Side-chain swaps in a nanobody designed against a DUF4649 family protein

Target, a DUF4649 family protein: MLNIYYQVAEDAKPMEKEYGSVNEFLQGQYLEVPPLQDHFKVIKATIDGEEVTLKDQTIGGLFNLLNK

Starting nanobody, numbered sequentially along the chain: AVQLQASGGGFVQPGGSLRLSCAASGFISDIDMMGWFRQAPGKEREFVSAIFLKFNIEYYADSVKGRFTISRDNSKNTVYLQMNSLRAEDTATYYCAALDPDSYSYINPEDYPYWGQGTQVTVSS

Backbone model:
């Protein structure tokens, strides 16, 4: 289970998106209109409750990290 | 309903410090952010700082970054604003406010459903 806490803009309240799996997130980001835009800031991401360490704190950075 | 009580205002010289407190009570499970706004006479209420309660993520207006620190006592539903290096332009009535899950922006005062009474901060030599 992948949980993502993100902001759509610097002045927007933090939001949460949950995926049943990492693969579900990756498949969603390949869509013509992805559920989450690459530039959204990632506050925190967890896989089965364990925090993911990101160098690039964006949805795009999370995708690149997990898409391997 | 949520009740907010702000305190800690006062008179201080430029360069001085003050610490504001905001205690939340009532249905506090209905709030996910608490923040501070301020209003000087003849001006609109402006964003100062806010904290996202789930992860204690801090947000600051550019005018106060590096000088003000928002924090939270996890054992109490109390948020603090430590104000250092105070300037004359920080003189205002300071208001504590809280957002619920239905709110969209933490910077817009009109998005906040819950407000406390103001506490006056005066910075003058």
């Amino acid at each position: 289970m992948l949980n993502i806490y993100y902001q759509v803009a610097e002045d927007a309240k933090p939001m949460e998106k949950e995926y049943g799996s990492v693969n579900e997130f990756l498949q969603g980001q390949y869509l013509e209109v992805p559920p989450l835009q690459d530039h959204f800031k990632v506050i925190k991401a967890t896989i089965d409750g364990e925090e993911v360490t990101l160098k690039d704190q964006t949805i795009g950075g999370l995708f690149n990290l997990l898409n391997k | 309903a949520v009740q907010l009580q702000a305190s800690g205002g006062g008179f201080v010289q430029p360069g001085g410090s003050l610490r504001l407190s905001c205690a939340a009570s009532g249905f506090i499970s209905d709030i996910d952010m608490m923040g501070w706004f301020r209003q000087a006479p003849g001006k609109e209420r402006e964003f100062v700082s806010a904290i996202f309660l789930k992860f204690n993520i801090e947000y600051y207006a550019d005018s106060v970054k590096g000088r003000f620190t928002i924090s939270r006592d996890n054992s109490k539903n109390t948020v603090y604003l430590q104000m250092n290096s105070l300037r004359a332009e920080d003189t205002a009535t300071y208001y504590c406010a809280a957002l619920d899950p239905d709110s969209y922006s933490y910077i817009n005062p009109e998005d906040y459903p819950y407000w406390g009474q103001g506490t006056q901060v005066t910075v003058s030599s």

All structures and binding outcomes described here were computed, and none was tested by experiment.

Candidate 1 carried F55Y/Y59I/Y104R. In the starting nanobody, Phe55 lay against target Tyr5 and Lys44, Tyr59 touched and hydrogen-bonded to target Gln7, and Tyr104 shared a backbone hydrogen bond with target Lys13. Predicted binding was reduced, and the starting design remained the parent, meaning the best design so far. The complex could not be modelled reliably, and no single swap could be blamed.

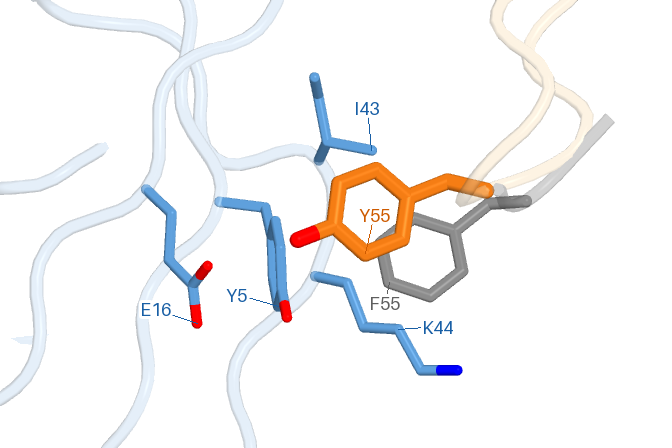
F55Y laid onto the parent's pose near target Tyr5, Glu16, Ile43 and Lys44, with the old side chain gray, the new one orange and target residues blue. Throughout, dashed lines are the polar contacts of just the one model drawn; the description keeps to bonds found in a majority of the models.

Candidate 2 made the swap F52Y in CDR2, where phenylalanine rested on target Pro14. It came out ahead in the prediction and became the parent. Tyr52 kept that contact, in keeping with the tendency of aromatic rings to stack on proline. Its hydroxyl found no target partner, so the contacts did not explain the gain.

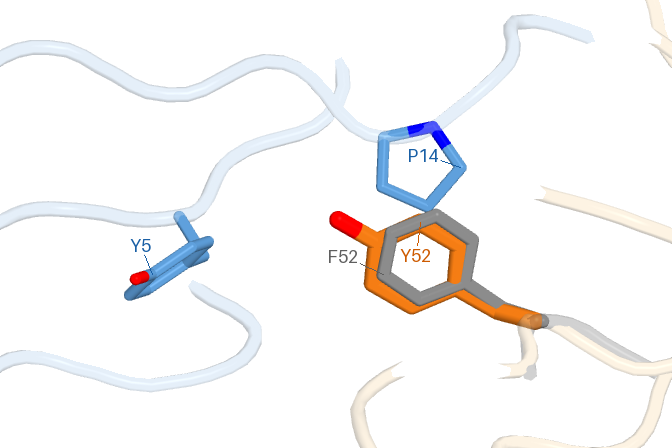
F52Y with target Tyr5 and Pro14.

Candidate 3, N108D, altered a CDR3 residue that had no persistent contact with the target. Predicted binding was essentially unchanged, and the swap was dropped. Asp108 also stayed clear of the target, probably too distant for its charge to matter.

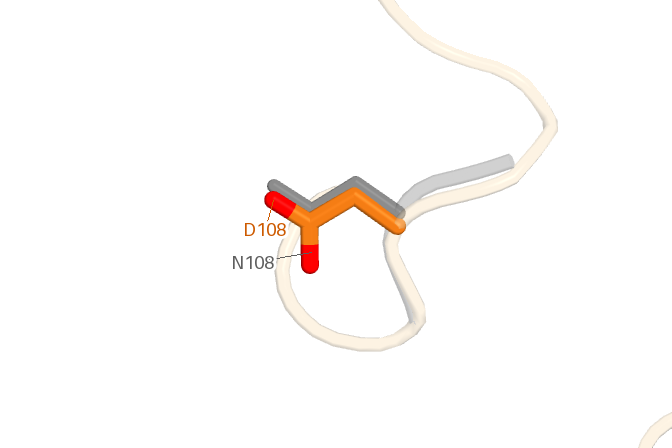
N108D, with no target residue near enough to be drawn.

Candidate 4 carried Y59F/Y106W. Binder Tyr59 hydrogen-bonded to target Gln7, while Tyr106 covered target Glu10, Asp11 and Ala12 and bonded to the backbone of the first two. Predicted binding was weaker, and no dependable binding mode emerged. Either the missing hydroxyls or the bulk of tryptophan may have been responsible.

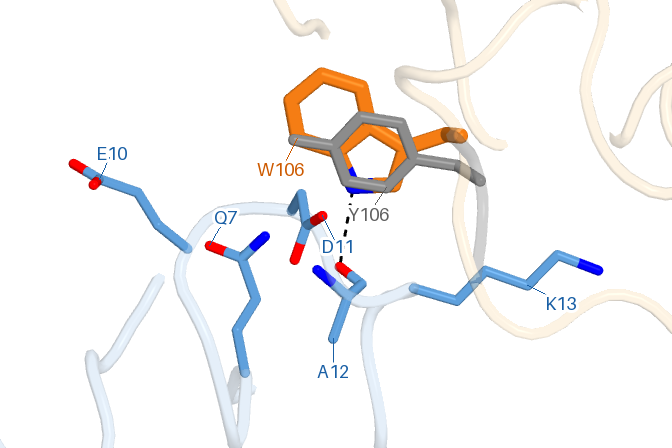
Y106W with target Gln7 and Glu10 to Lys13.

Candidate 5, S103D, replaced a CDR3 serine whose backbone hydrogen-bonded to target Lys13. It fell behind the parent in the prediction, and its placement on the target was uncertain. Although aspartate can pair with lysine, this contact ran through the main chain, which a larger, charged side chain may have disturbed.

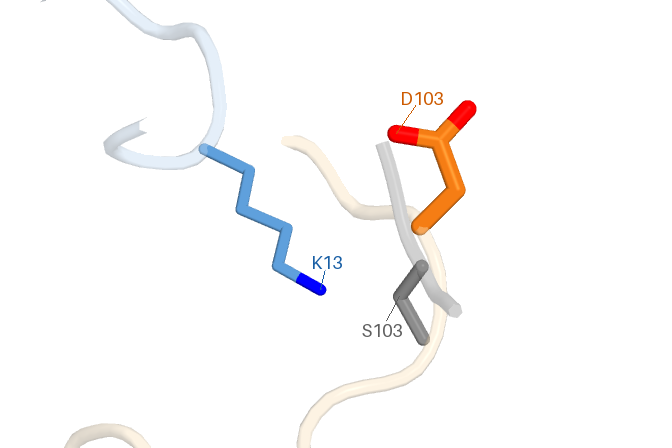
S103D with target Lys13.

Candidate 6, Y59Q, changed only the CDR2 tyrosine that touched and hydrogen-bonded to target Gln7. Predicted binding was reduced, with no well-defined complex. Glutamine can also form hydrogen bonds, so the rigid ring and reach of tyrosine probably mattered.

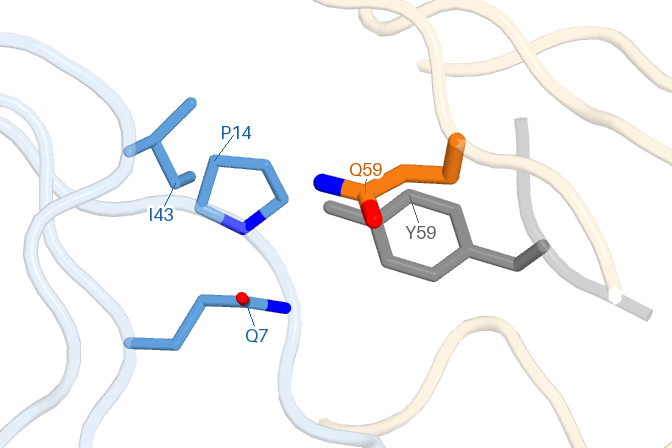
Y59Q with target Gln7, Pro14 and Ile43.

Candidate 7, Y52I, exchanged the ring lying on target Pro14 for a branched aliphatic group. Predicted binding was much weaker, and the nanobody could not be placed reliably. Since both phenylalanine and tyrosine had held this contact, the proline appeared to need a flat aromatic face rather than hydrophobicity alone.

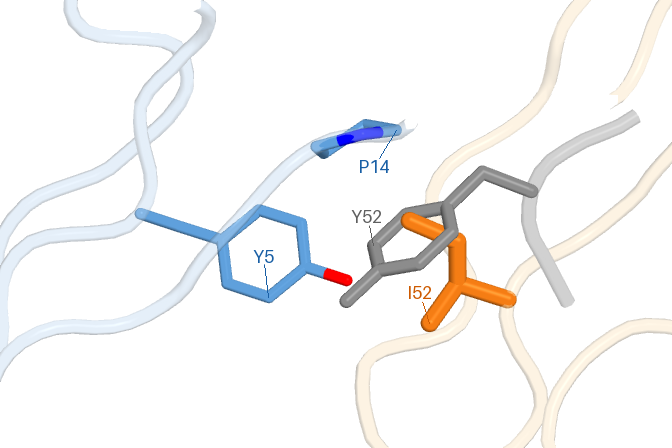
Y52I with target Tyr5 and Pro14.

Candidate 8, S103G, removed the side chain of the serine whose backbone bonded to target Lys13. Predicted binding was improved, and the swap was kept. Gly103 preserved that bond, although binder Lys54 lost a hydrogen bond to target Tyr5. Glycine may have let the loop turn around the target lysine with less strain.

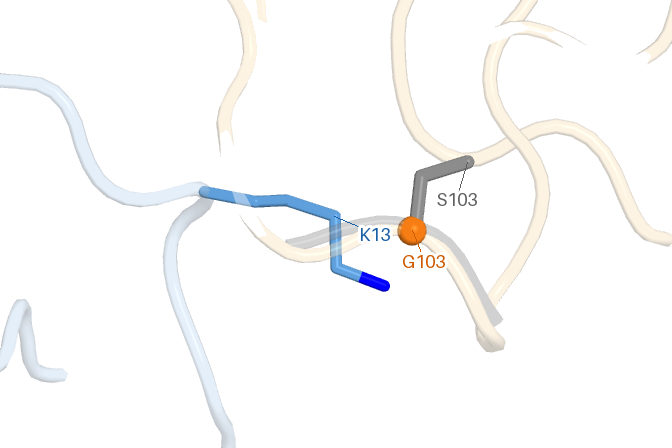
S103G with target Lys13.

Candidate 9 carried E58P/Y106F. Binder Glu58 made no lasting target contact, whereas Tyr106 lay along target Glu10 to Ala12 and bonded to the Glu10 and Asp11 backbone. Predicted binding was stronger, and both swaps entered the parent. Phe106 lost the bond to Glu10 but kept the other contacts, suggesting that the hydroxyl was dispensable. Pro58 stayed off the target and may have stiffened CDR2, but the two effects could not be separated.

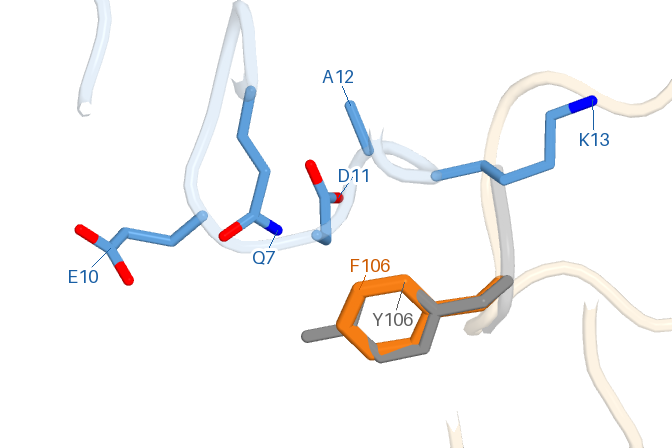
Y106F with target Gln7 and Glu10 to Lys13.

Candidate 10, Y52L/F55Y/F106M, changed the rings resting, respectively, on target Pro14, on Tyr5 and Lys44, and on Glu10 to Ala12. It came out far behind in the prediction and yielded no trustworthy complex. Loss of the ring at binder position 52 was a plausible cause, as with Y52I, though the other swaps may have contributed.

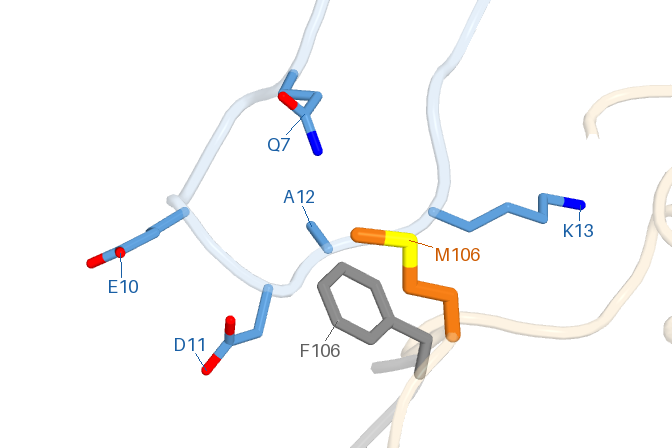
F106M with target Gln7 and Glu10 to Lys13.

Candidate 11, I57Y, replaced a CDR2 isoleucine that leaned on Ile43 in a target strand. Predicted binding was improved, making this the new parent. Tyr57 held the same contact, and binder Phe55 now reached Ile43 too. Fuller burial of that hydrophobic side chain was the likely benefit.

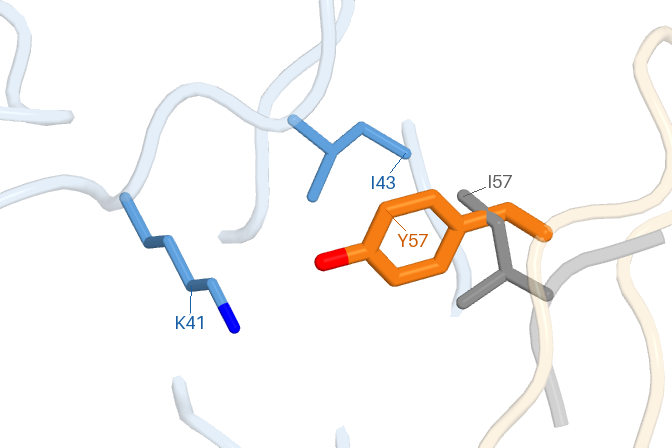
I57Y with target Lys41 and Ile43.

Candidate 12 carried P101T/Y104N/I107T in CDR3. Pro101 and Tyr104 bonded through their backbones to target Lys13, Tyr104 also touched target Val8, and Ile107 lay against target Asp11. The candidate came out ahead in the prediction, and all three swaps were retained. The Lys13 bonds persisted, the Val8 contact disappeared, and binder Thr107 and Ser105 each gained a hydrogen bond to Asp11. Hydroxyl donors suit a carboxylate and may explain the gain, although no swap was tested alone.

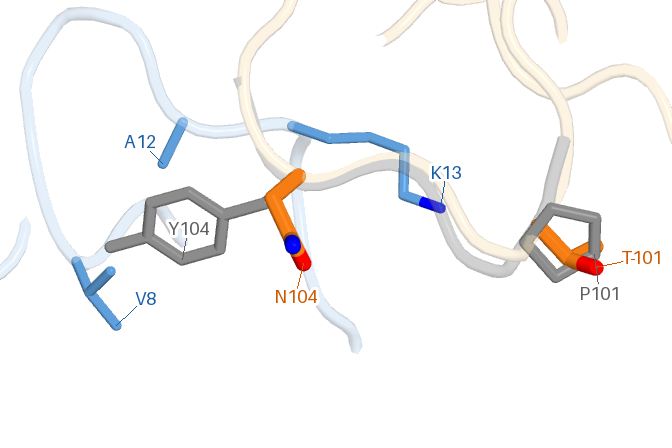
Y104N and P101T with target Val8, Ala12 and Lys13.

Candidate 13 carried D32G/Y57H/T101Y. In the parent, Asp32 of CDR1 formed a salt bridge with target Lys13, Tyr57 touched target Ile43 and hydrogen-bonded to Lys41, and the Thr101 backbone bonded to Lys13. Predicted binding was greatly reduced. Gly32 no longer engaged the target, and His57 kept only the Ile43 contact. Tyr101 retained its bond to Lys13, but the neighbouring Asp100 backbone lost its own. A looser hold on that lysine probably contributed.

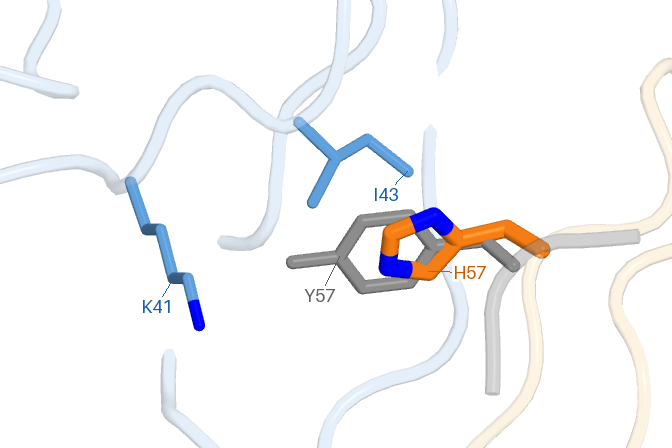
Y57H with target Lys41 and Ile43.

Candidate 14, K54W, replaced a CDR2 lysine that lay against target Tyr5 and formed a salt bridge with target Glu16. Predicted binding was weaker. Trp54 made no stable contact, suggesting that a slender, positively charged chain suited this site better than a broad ring.

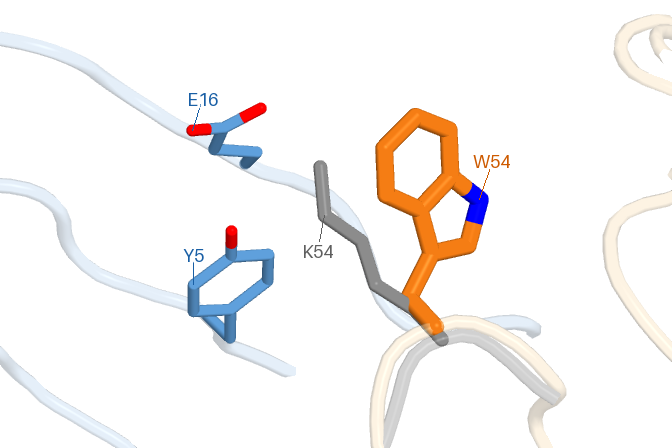
K54W with target Tyr5 and Glu16.

Candidate 15, T101I/G103R, altered two residues whose backbones bonded to target Lys13. The prediction put it far behind the parent. Both bonds survived, but binder Met33 and Leu99 lost contact with target Pro14 and Lys13, respectively, and Ser105 lost a hydrogen bond to target Asp11. Arginine may have crowded the loop or repelled the lysine, though an effect of Ile101 could not be excluded.

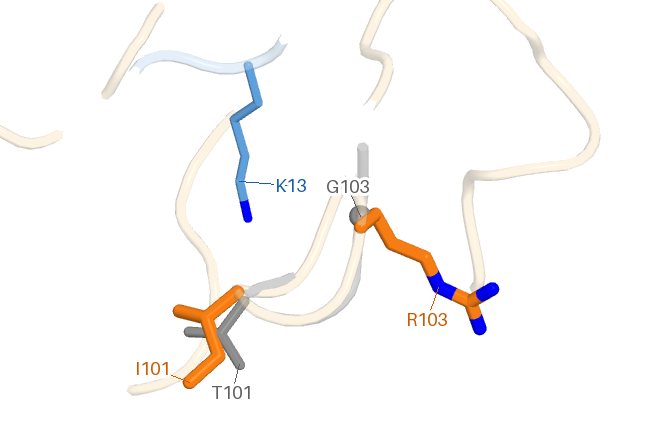
T101I and G103R with target Lys13.

Candidate 16, F55W, enlarged the ring that sat on the target strand residues Tyr5, Ile43 and Lys44. Predicted binding was sharply reduced. Trp55 traded Lys44 for target Pro14, binder Lys54 came off Tyr5, and binder Ser105 lost its bond to the target Asp11 backbone. The indole was probably too large to fit without shifting the wider interface.

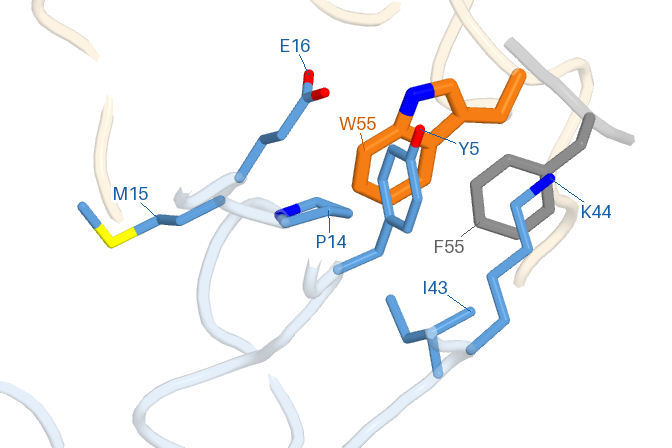
F55W with target Tyr5, Pro14, Met15, Glu16, Ile43 and Lys44.

Candidate 17 carried D32E/F55L/S105Y. Binder Asp32 paired with target Lys13, Phe55 covered target Tyr5, Ile43 and Lys44, and Ser105 hydrogen-bonded to the backbone and side chain of target Asp11. Predicted binding was stronger, and the swaps were kept. Glu32 preserved the salt bridge, Leu55 kept the contacts of phenylalanine, and Tyr105 gave up the hydrogen bonds to lie across target Asp11 and Ala12. Broader coverage of that loop may have helped, but the individual contributions were unresolved.

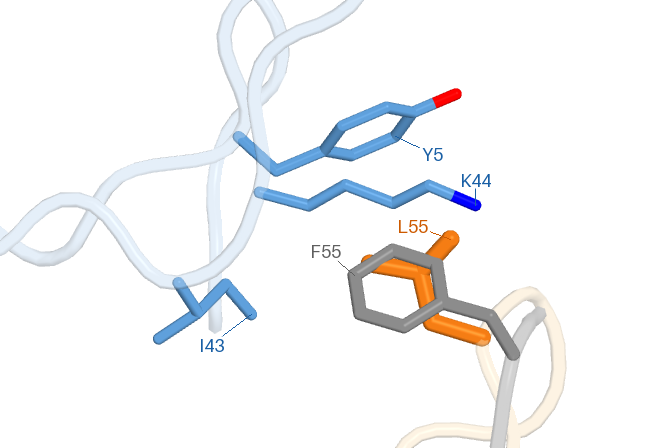
F55L with target Tyr5, Ile43 and Lys44.

Candidate 17 was the best design overall, with a confidently modelled interface and far stronger predicted binding than the starting nanobody. It had accumulated D32E/F52Y/F55L/I57Y/E58P/P101T/S103G/Y104N/S105Y/Y106F/I107T.

Final sequence: AVQLQASGGGFVQPGGSLRLSCAASGFISDIEMMGWFRQAPGKEREFVSAIYLKLNYPYYADSVKGRFTISRDNSKNTVYLQMNSLRAEDTATYYCAALDTDGNYFTNPEDYPYWGQGTQVTVSS

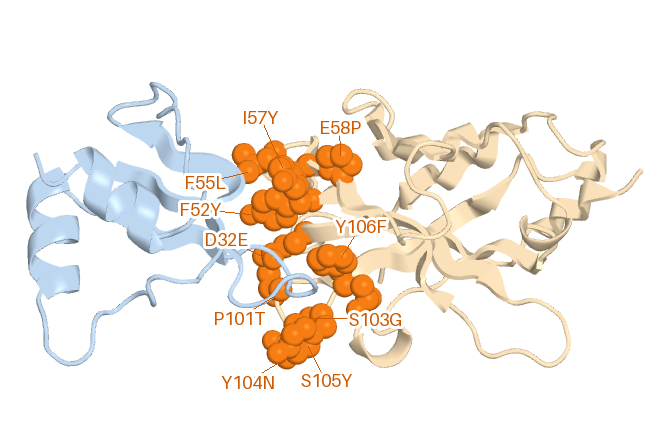
The final complex, with the target pale blue, the binder pale orange and side chains that differ from the start as orange spheres.

The predictions favored a binder that enclosed target Lys13, using an acidic side chain at position 32, packing from Met33 and Leu99, and backbone hydrogen bonds from positions 100, 101, 103 and 104, with glycine preferred at 103. Nearby, they favored an aromatic ring at 52, ideally tyrosine, on target Pro14. Target Asp11 and Ala12 were covered by rings at 105 and 106, with threonine at 107 bonding to Asp11, although these choices were tested only in combinations. Along the target strands, the preferred binder residues were lysine at 54 for Glu16, a moderately sized hydrophobic residue at 55 for Tyr5 and Ile43, and tyrosines at 57 and 59 for Ile43 and Gln7. The predictions disfavored aliphatic residues at 52, tryptophan at 54 or 55, replacement of Tyr59, charged residues at 103 and, less certainly, loss of the negative charge at 32.